User: The target is a nuclear transport factor 2 family protein from the Terrabacteria group.

Its sequence: MSDLDELRDRYHRSVEALITGDPEPQKPLWSRRDDVTLANPYGPPVKGWDRVCEVAARAASRLREGEGLTFDRISAYEAGDLAYEVGIQRFRAKLDGADDLSPVALRVTTVFRREDDGWKIVHRHADTLPEAQAT

The starting 67-residue minibinder: SSKRLTEYERALVRVALAEAREEGNEEAYRELREILASGDRNRLRIFNTFAGIDPDSPEAREAVAAA

A model of the two together, with the target as the first chain:
């Protein structure tokens, strides 16, 4: 298993933790450099490790008892010190104080960069899938 | 565990909707309009959890409390 494959696996496990309300496993996977960005739906990207961690913690605070995480990888690419993956993350979780589990689907692009101490996450772009079109 | 927006949630969403309009954030504006029109609480919960803006912000809570 390559160092990149190890990071991809740790990243997916960190999302399993996040959907139960625990953002901590994901935080160290992100690069500490100033140029990291997180782009969630309906707002501008945030920049820098501290801002990314704040957003992850806010999301985790609204997620409980997440289960059934799958990541349907559509594409992955690696060239030199840069890599990415595109996929659909699906799970069920108790959202925002709800008593019952709701299905969630996110279209996600994640970009990785090789740094001196290993591969890191440097960018995530997430959209809600068009659940509004299904209403 | 009601599936419909509460009156408090509607007030928060209305504040966020006005802010989205003032900022020219068309995608947030459109989604918040759909949340109000449907009254779908789960749709709001998904928005609050994952969106890059927070309609349930301290600023929004203060605005609703002041009204």
């Amino acid at each position: 298993m390559s160092d990149l494959d190890e990071l991809r696996d740790r990243y997916h496990r960190s999302v399993e933790a996040l959907i139960t309300g625990d953002p901590e496993p994901q935080k160290p996977l992100w690069s500490r450099r100033d140029d990291v960005t997180l782009a969630n739906p309906y707002g501008p990207p945030v920049k820098g490790w501290d801002r990314v961690c704040e957003v992850a913690a806010r999301a985790a605070s609204r997620l409980r008892e997440g289960e059934g995480l799958t990541f349907d990888r559509i594409s992955a690419y690696e060239a030199g010190d840069l890599a990415y993956e595109v996929g659909i993350q699906r799970f069920r979780a108790k959202l925002d104080g709800a008593d019952d589990l709701s299905p969630v689907a996110l279209r996600v692009t994640t970009v990785f960069r090789r740094e001196d101490d290993g591969w890191k996450i440097v960018h995530r772009h997430a959209d809600t899938l068009p659940e509004a079109q299904a209403t | 565990s009601s599936k419909r927006l509460t009156e408090y949630e509607r007030a928060l969403v209305r504040v966020a909707l006005a802010e989205a309009r003032e900022e020219g954030n068309e995608e947030a504006y459109r989604e918040l309009r759909e949340i109000l029109a449907s009254g779908d609480r789960n749709r709001l919960r998904i928005f609050n959890t994952f969106a890059g803006i927070d309609p349930d912000s301290p600023e929004a809570r203060e605005a609703v409390a002041a009204a």

Where does the binder sit?

Advisor: On a site that includes the target's Asn40 to Pro44 loop, Arg58 and Arg62 on a helix, the Leu95 to Ala98 loop, and strand residues such as Val104 and Leu106. All structures and outcomes here are computed predictions, not measurements.

User: The first mutant has aspartate in place of Glu31, which packs on target Tyr42; glutamate in place of Arg45, which lies against the target's Leu95 loop; and isoleucine in place of Asn48, which hydrogen-bonds to target Asp96. Does this compromise recognition?

Advisor: Yes, predicted recognition is badly compromised, and no reliable pose emerges. Adding negative charge near target Asp96 while removing its partner may be responsible, but no mutation is isolated.

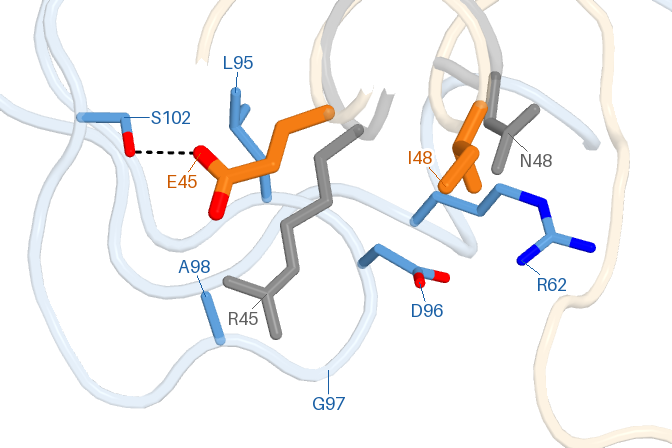
Glutamate in place of Arg45 and isoleucine in place of Asn48 near target Arg62 and Asp96, with old side chains gray, new ones orange and target residues blue. Each close-up shows one of several predicted models, with close polar atoms joined by dashes; the discussion ignores those that don't recur across predictions.

User: In the binder, Glu9 on helix 1 has no steady contact, and Ile46 on helix 3 grazes target Leu95 and Thr128. What are aspartate and leucine in their respective places likely to do to binding?

Advisor: Likely enhance it, and this becomes the working design. Leu46 packs against target Leu95, Val104 and Thr128. Its shape may suit this largely nonpolar patch, though Asp9 could contribute.

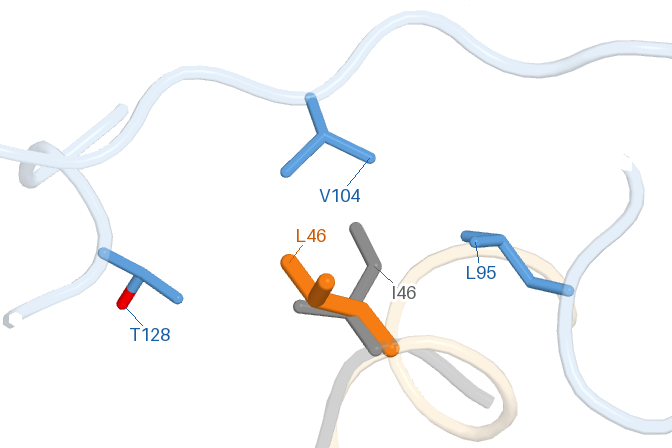
Leucine in place of Ile46, with target Leu95, Val104 and Thr128.

User: Next come aspartate in place of Asn25, a loop residue bonded to target Tyr42's backbone, and lysine in place of Phe50, which contacts target Asn40, Pro41, Ala59 and Leu106. How would you describe the impact?

Advisor: Strongly negative, most likely, with no dependable pose. Burying lysine's charge among nonpolar residues is one plausible cost.

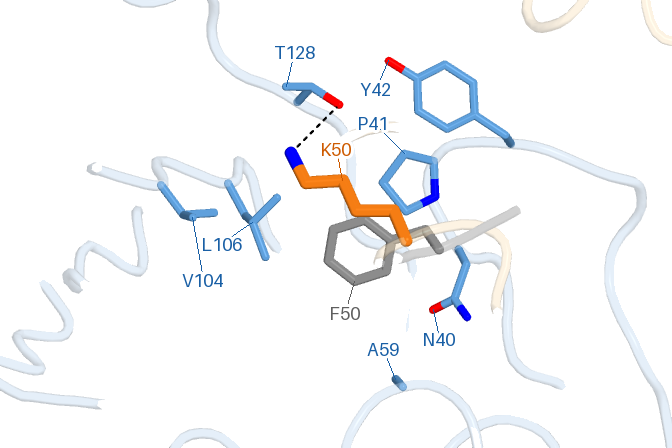
Lysine in place of Phe50, with target Pro41, Ala59 and Leu106.

User: Does methionine in place of Phe47, which rests on target Tyr42 from helix 3, compromise recognition?

Advisor: No, predicted recognition improves, and the mutation is kept. Methionine holds the same contact, while binder Phe50 and Asp56 gain backbone hydrogen bonds to target Asn40 and Arg62. A flexible side chain may let the helix settle better.

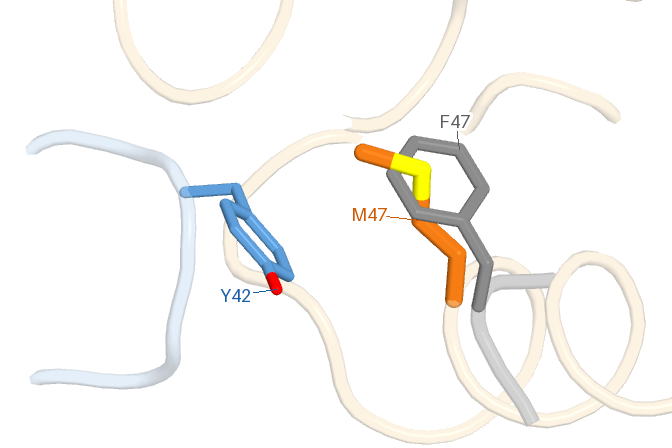
Methionine in place of Phe47, with target Tyr42.

User: Consider leucine in place of Ala16, which has no steady contact; phenylalanine in place of Asn42, which brushes target Ser102; and arginine in place of Ala51, which touches target Tyr42 and Arg58. What are they likely to do to binding?

Advisor: Likely enhance it, so all three join the working design. The pose shifts: Phe42 lies against target Leu95 and Ser102, and Arg51 packs on target Tyr42 and hydrogen-bonds to its backbone. They may secure both ends of helix 3, though the credit cannot be divided.

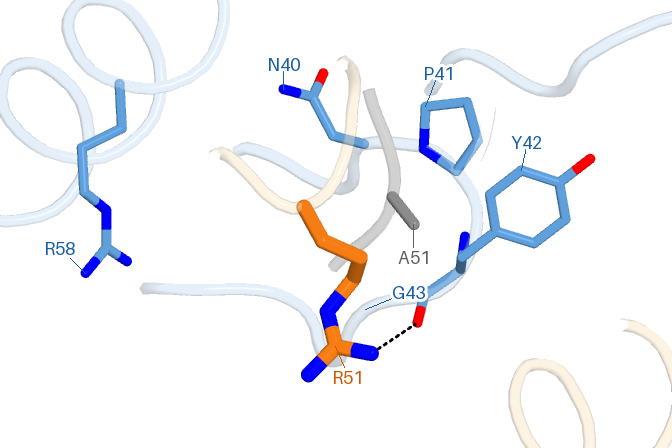
Arginine in place of Ala51, with target Tyr42 and Arg58.

User: What is the impact of restoring isoleucine in place of Leu46, which contacts target Leu95 and Val104, with phenylalanine in place of Met47 and alanine in place of Arg51, both on target Tyr42?

Advisor: Very negative, most likely. Their packing partners remain, but Arg51's hydrogen bond goes, as does binder Ile53's backbone bond to target Arg62. Touching the same residues apparently does not ensure the same fit.

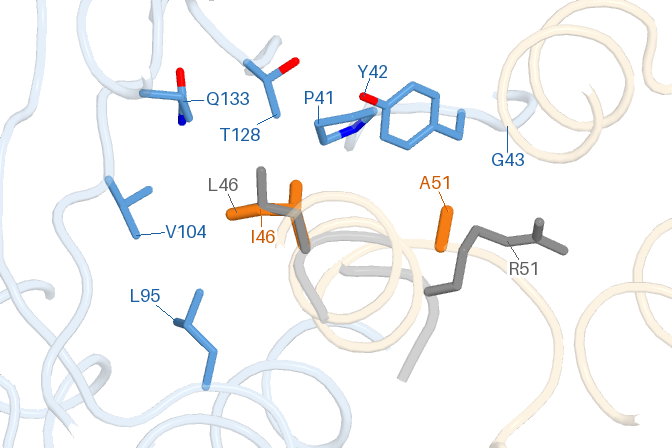
Isoleucine in place of Leu46 and alanine in place of Arg51, with target Tyr42, Leu95 and Val104.

User: Does tyrosine in place of Asn25, with isoleucine in place of Asn48, compromise recognition? These asparagines hydrogen-bond to target Tyr42 and Asp96, respectively.

Advisor: Yes, severely, in the prediction. Tyr25 finds the backbone of target Gly43 instead, while Ile48 touches target Asp96 but cannot bond to its side chain. Binder Arg45 also loses its bond there, so lost polar pairing may outweigh new packing.

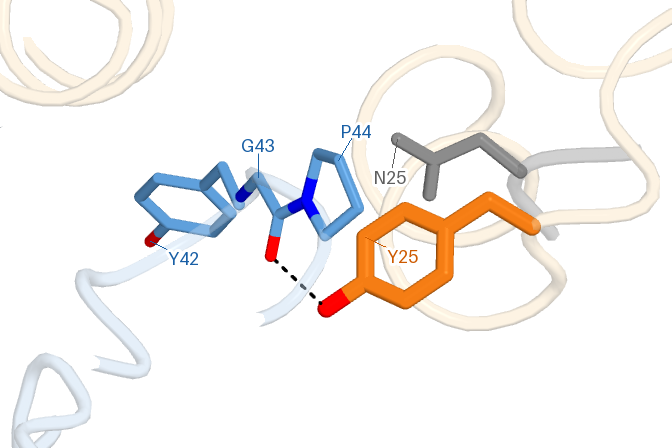
Tyrosine in place of Asn25, with target Tyr42, Gly43 and Pro44.

User: Take tyrosine in place of Phe42, on target Leu95 and Ser102; histidine in place of Arg45, on target Asp96 and Ala98; and tyrosine in place of Met47, on target Tyr42. What's that likely to do?

Advisor: Likely nothing, so the working design stays. The binder's new Tyr42 bonds to the backbones of target Pro103 and Ala132, His45 bonds to target Asp96, and Tyr47 keeps methionine's contact. These replacements may simply preserve the existing roles.

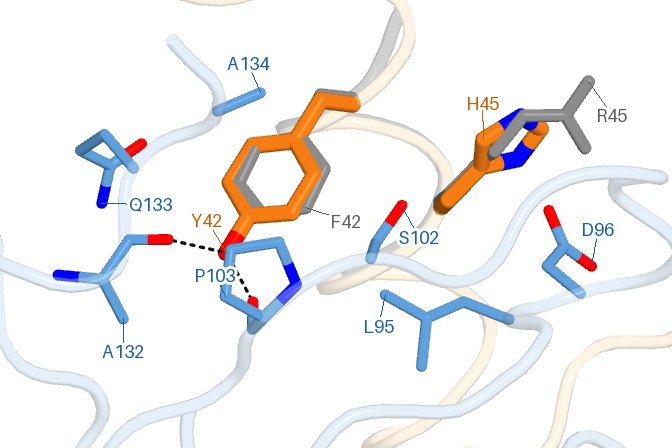
Tyrosine in place of Phe42 and histidine in place of Arg45, with target Asp96, Pro103 and Ala132.

User: How would you describe the impact of tyrosine in place of Asn48, target Asp96's partner, and alanine in place of Asp54, a loop residue salt-bridged to target Arg62?

Advisor: Sharply negative, most likely. Both new residues only skim the target, and losing the hydrogen bond and salt bridge together is the probable cause.

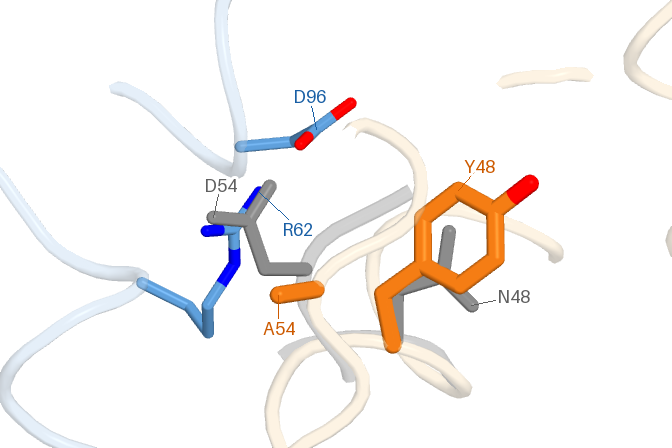
Tyrosine in place of Asn48 and alanine in place of Asp54, with target Arg62 and Asp96.

User: Does threonine in place of Asp54, altering just that salt bridge partner, compromise recognition?

Advisor: Yes, modelled recognition falls steeply. Threonine hydrogen-bonds to target Arg62, but a neutral hydroxyl seems a poor substitute for the charge pair.

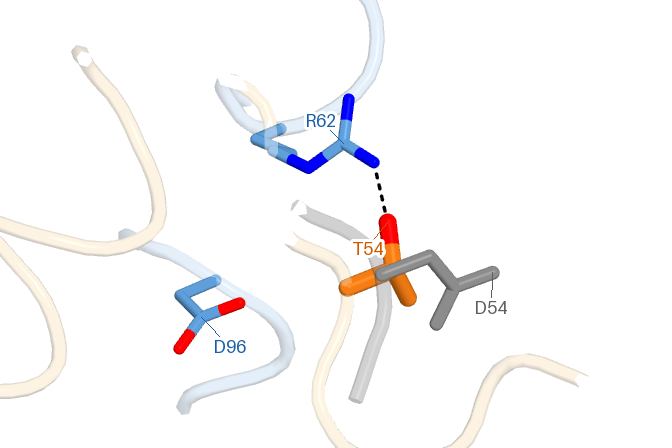
Threonine in place of Asp54, with target Arg62 and Asp96.

User: What's arginine in place of Met47, against target Tyr42, likely to do to binding?

Advisor: Likely diminish it greatly. Arginine still reaches that tyrosine, but the pose shifts, and binder Asn25 loses its bond and Glu27 its packing there. A charge may fit poorly at this position.

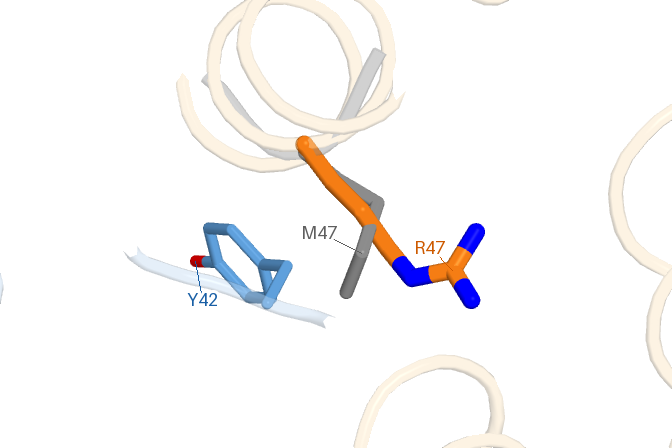
Arginine in place of Met47, with target Tyr42.

User: And the impact of tyrosine in place of Leu44, a helix 3 residue that hardly reaches target Asp96?

Advisor: Strongly negative, most likely. Tyrosine makes equally little contact, so its own contacts don't explain this. Binder Asn25 and Glu27 lose interactions with target Tyr42, suggesting an indirect effect.

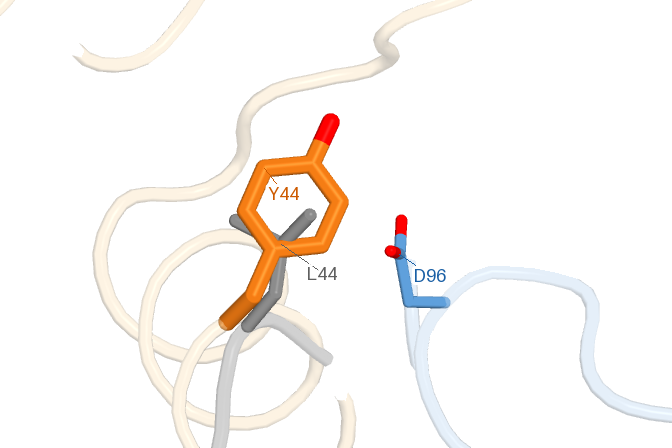
Tyrosine in place of Leu44, with target Asp96.

User: Binder Glu27, on helix 2, packs on and hydrogen-bonds to target Tyr42, near the like charge of target Asp127. Does aspartate in its place compromise recognition?

Advisor: No, predicted recognition is essentially unaffected, and Glu27 stays. The shorter side chain only grazes the tyrosine, perhaps trading lost contact for less repulsion.

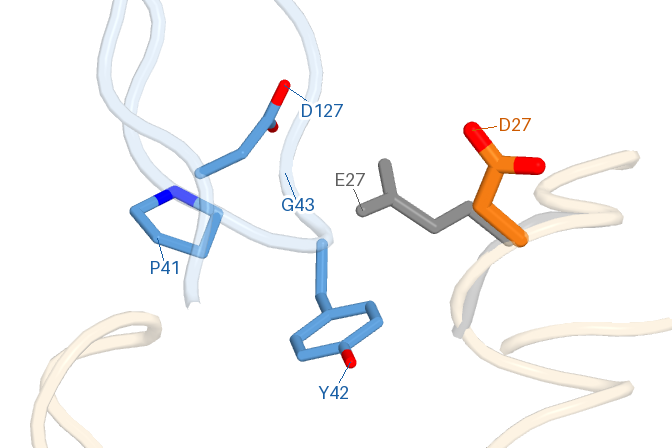
Aspartate in place of Glu27, with target Tyr42 and Asp127.

User: What's tryptophan in place of Phe50, now against target Pro41, Val104, Leu106 and Thr128, likely to do?

Advisor: Likely very little, and Phe50 stays. Tryptophan extends to target Ala59, Leu63 and Phe91, while binder Leu46 loses target Val104. The pocket seems to accept a larger ring without rewarding it.

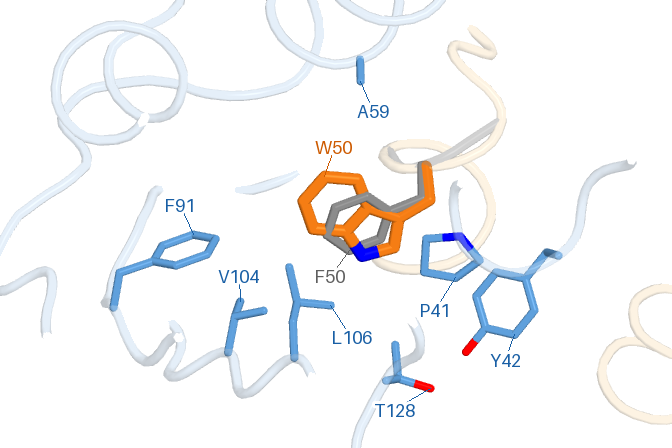
Tryptophan in place of Phe50, with target Pro41, Phe91 and Leu106.

User: How would you describe the impact of aspartate in place of Glu31, on target Tyr42; valine in place of Leu44, grazing target Asp96; and isoleucine in place of Phe50, in that pocket?

Advisor: Very negative, most likely, and no trustworthy pose remains. Isoleucine may underfill the pocket, though either other mutation could be responsible.

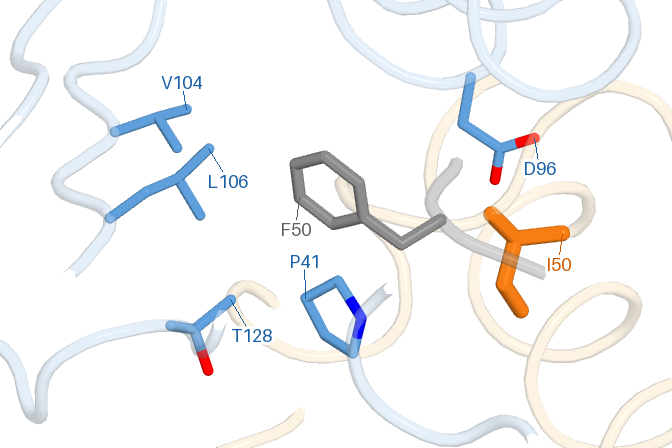
Isoleucine in place of Phe50, laid onto the working design's pose, with target Pro41, Val104 and Leu106.

User: Does glutamate in place of Ser1, which has no steady contact, with valine in place of Ala28, which brushes target Tyr42, compromise recognition?

Advisor: Yes, recognition is predicted to suffer. Glu1 bonds to target Asp99's backbone but approaches its negative charge. Val28 packs on target Tyr42, possibly crowding binder Asn25 and Glu27, which lose contacts there.

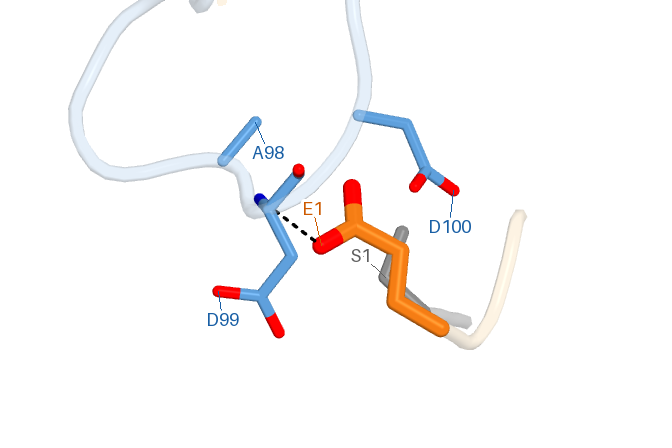
Glutamate in place of Ser1, with target Ala98 and Asp99.

User: What are alanine in place of Arg45, bonded to target Asp96's backbone, and glutamate in place of Thr49, against target Arg62 and Leu63, likely to do to binding?

Advisor: Likely diminish it greatly, despite a salt bridge from Glu49 to target Arg62. Ala45 touches only target Leu95. The missing bond, or glutamate's charge beside target Ala59 and Leu95, may cost more than the bridge gains.

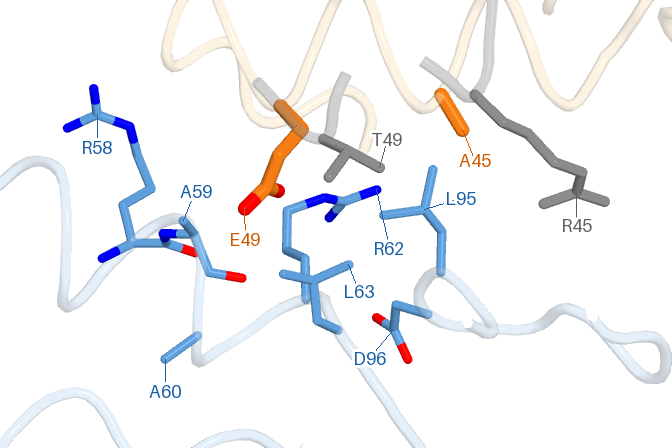
Glutamate in place of Thr49 and alanine in place of Arg45, with target Arg62, Leu95 and Asp96.

User: What is the impact of just leucine in place of Arg45, which touches target Asp96 and Ala98?

Advisor: Heavily negative, most likely. Leucine packs against target Leu95 and Asp96 without a hydrogen bond, suggesting that this position needs a donor.

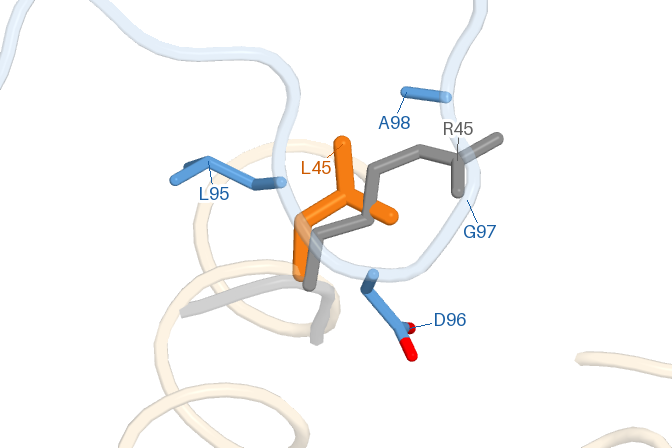
Leucine in place of Arg45, with target Leu95, Asp96 and Ala98.

User: Does glutamate in place of Asp54, target Arg62's salt bridge partner, compromise recognition?

Advisor: Yes, predicted recognition declines. Glutamate touches the arginine but forms no salt bridge, so length appears to matter alongside charge.

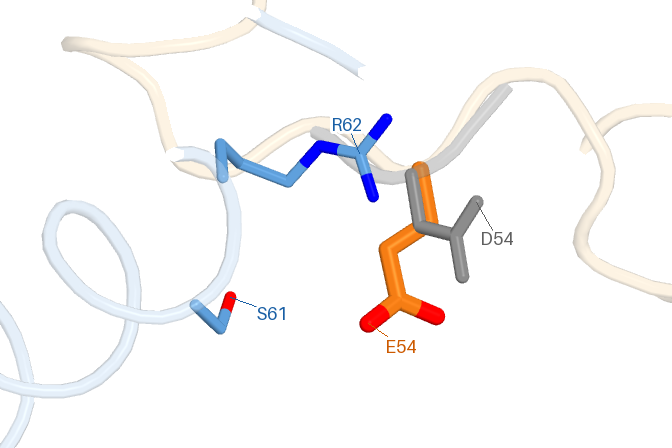
Glutamate in place of Asp54, with target Ser61 and Arg62.

User: Which design is best overall?

Advisor: The one carrying Asp9, Leu16, Phe42, Leu46, Met47 and Arg51. It is predicted to bind far better than the start, with a confidently modelled interface.

Its sequence: SSKRLTEYDRALVRVLLAEAREEGNEEAYRELREILASGDRFRLRLMNTFRGIDPDSPEAREAVAAA

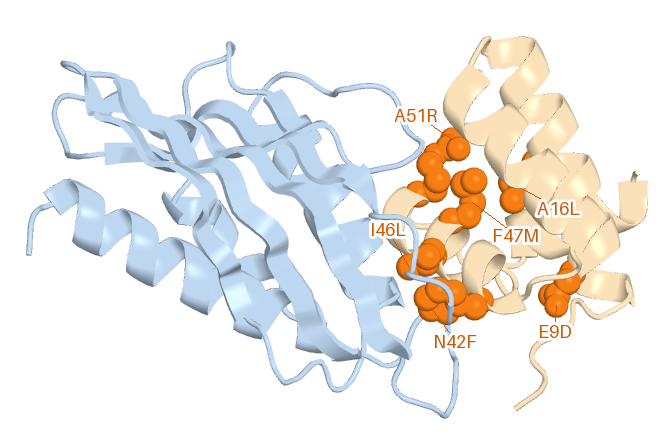
The final complex, with the target pale blue, the binder pale orange and side chains that differ from the start as orange spheres.

User: What does this target want from a binder?

Advisor: The predictions favor nonpolar packing from helix 3: an aromatic ring at binder position 50 against target Pro41 and Leu106, with Leu46 and an aromatic residue at 42 by target Leu95. Around target Tyr42, they favor flexible, uncharged Met47, accompanied by binder Asn25, Glu31, Arg51 and either acidic residue at 27.

They also favor precise polar partners: a hydrogen-bond donor at 45 and asparagine at 48 for target Asp96, and aspartate at 54 for target Arg62.

In the binder, they argue against leucine at 45, arginine at 47, tyrosine at 44, and threonine or glutamate at 54. Lysine or isoleucine at 50, bulky replacements at 48 and aspartate at 31 also look risky, though that evidence comes only from combined mutations.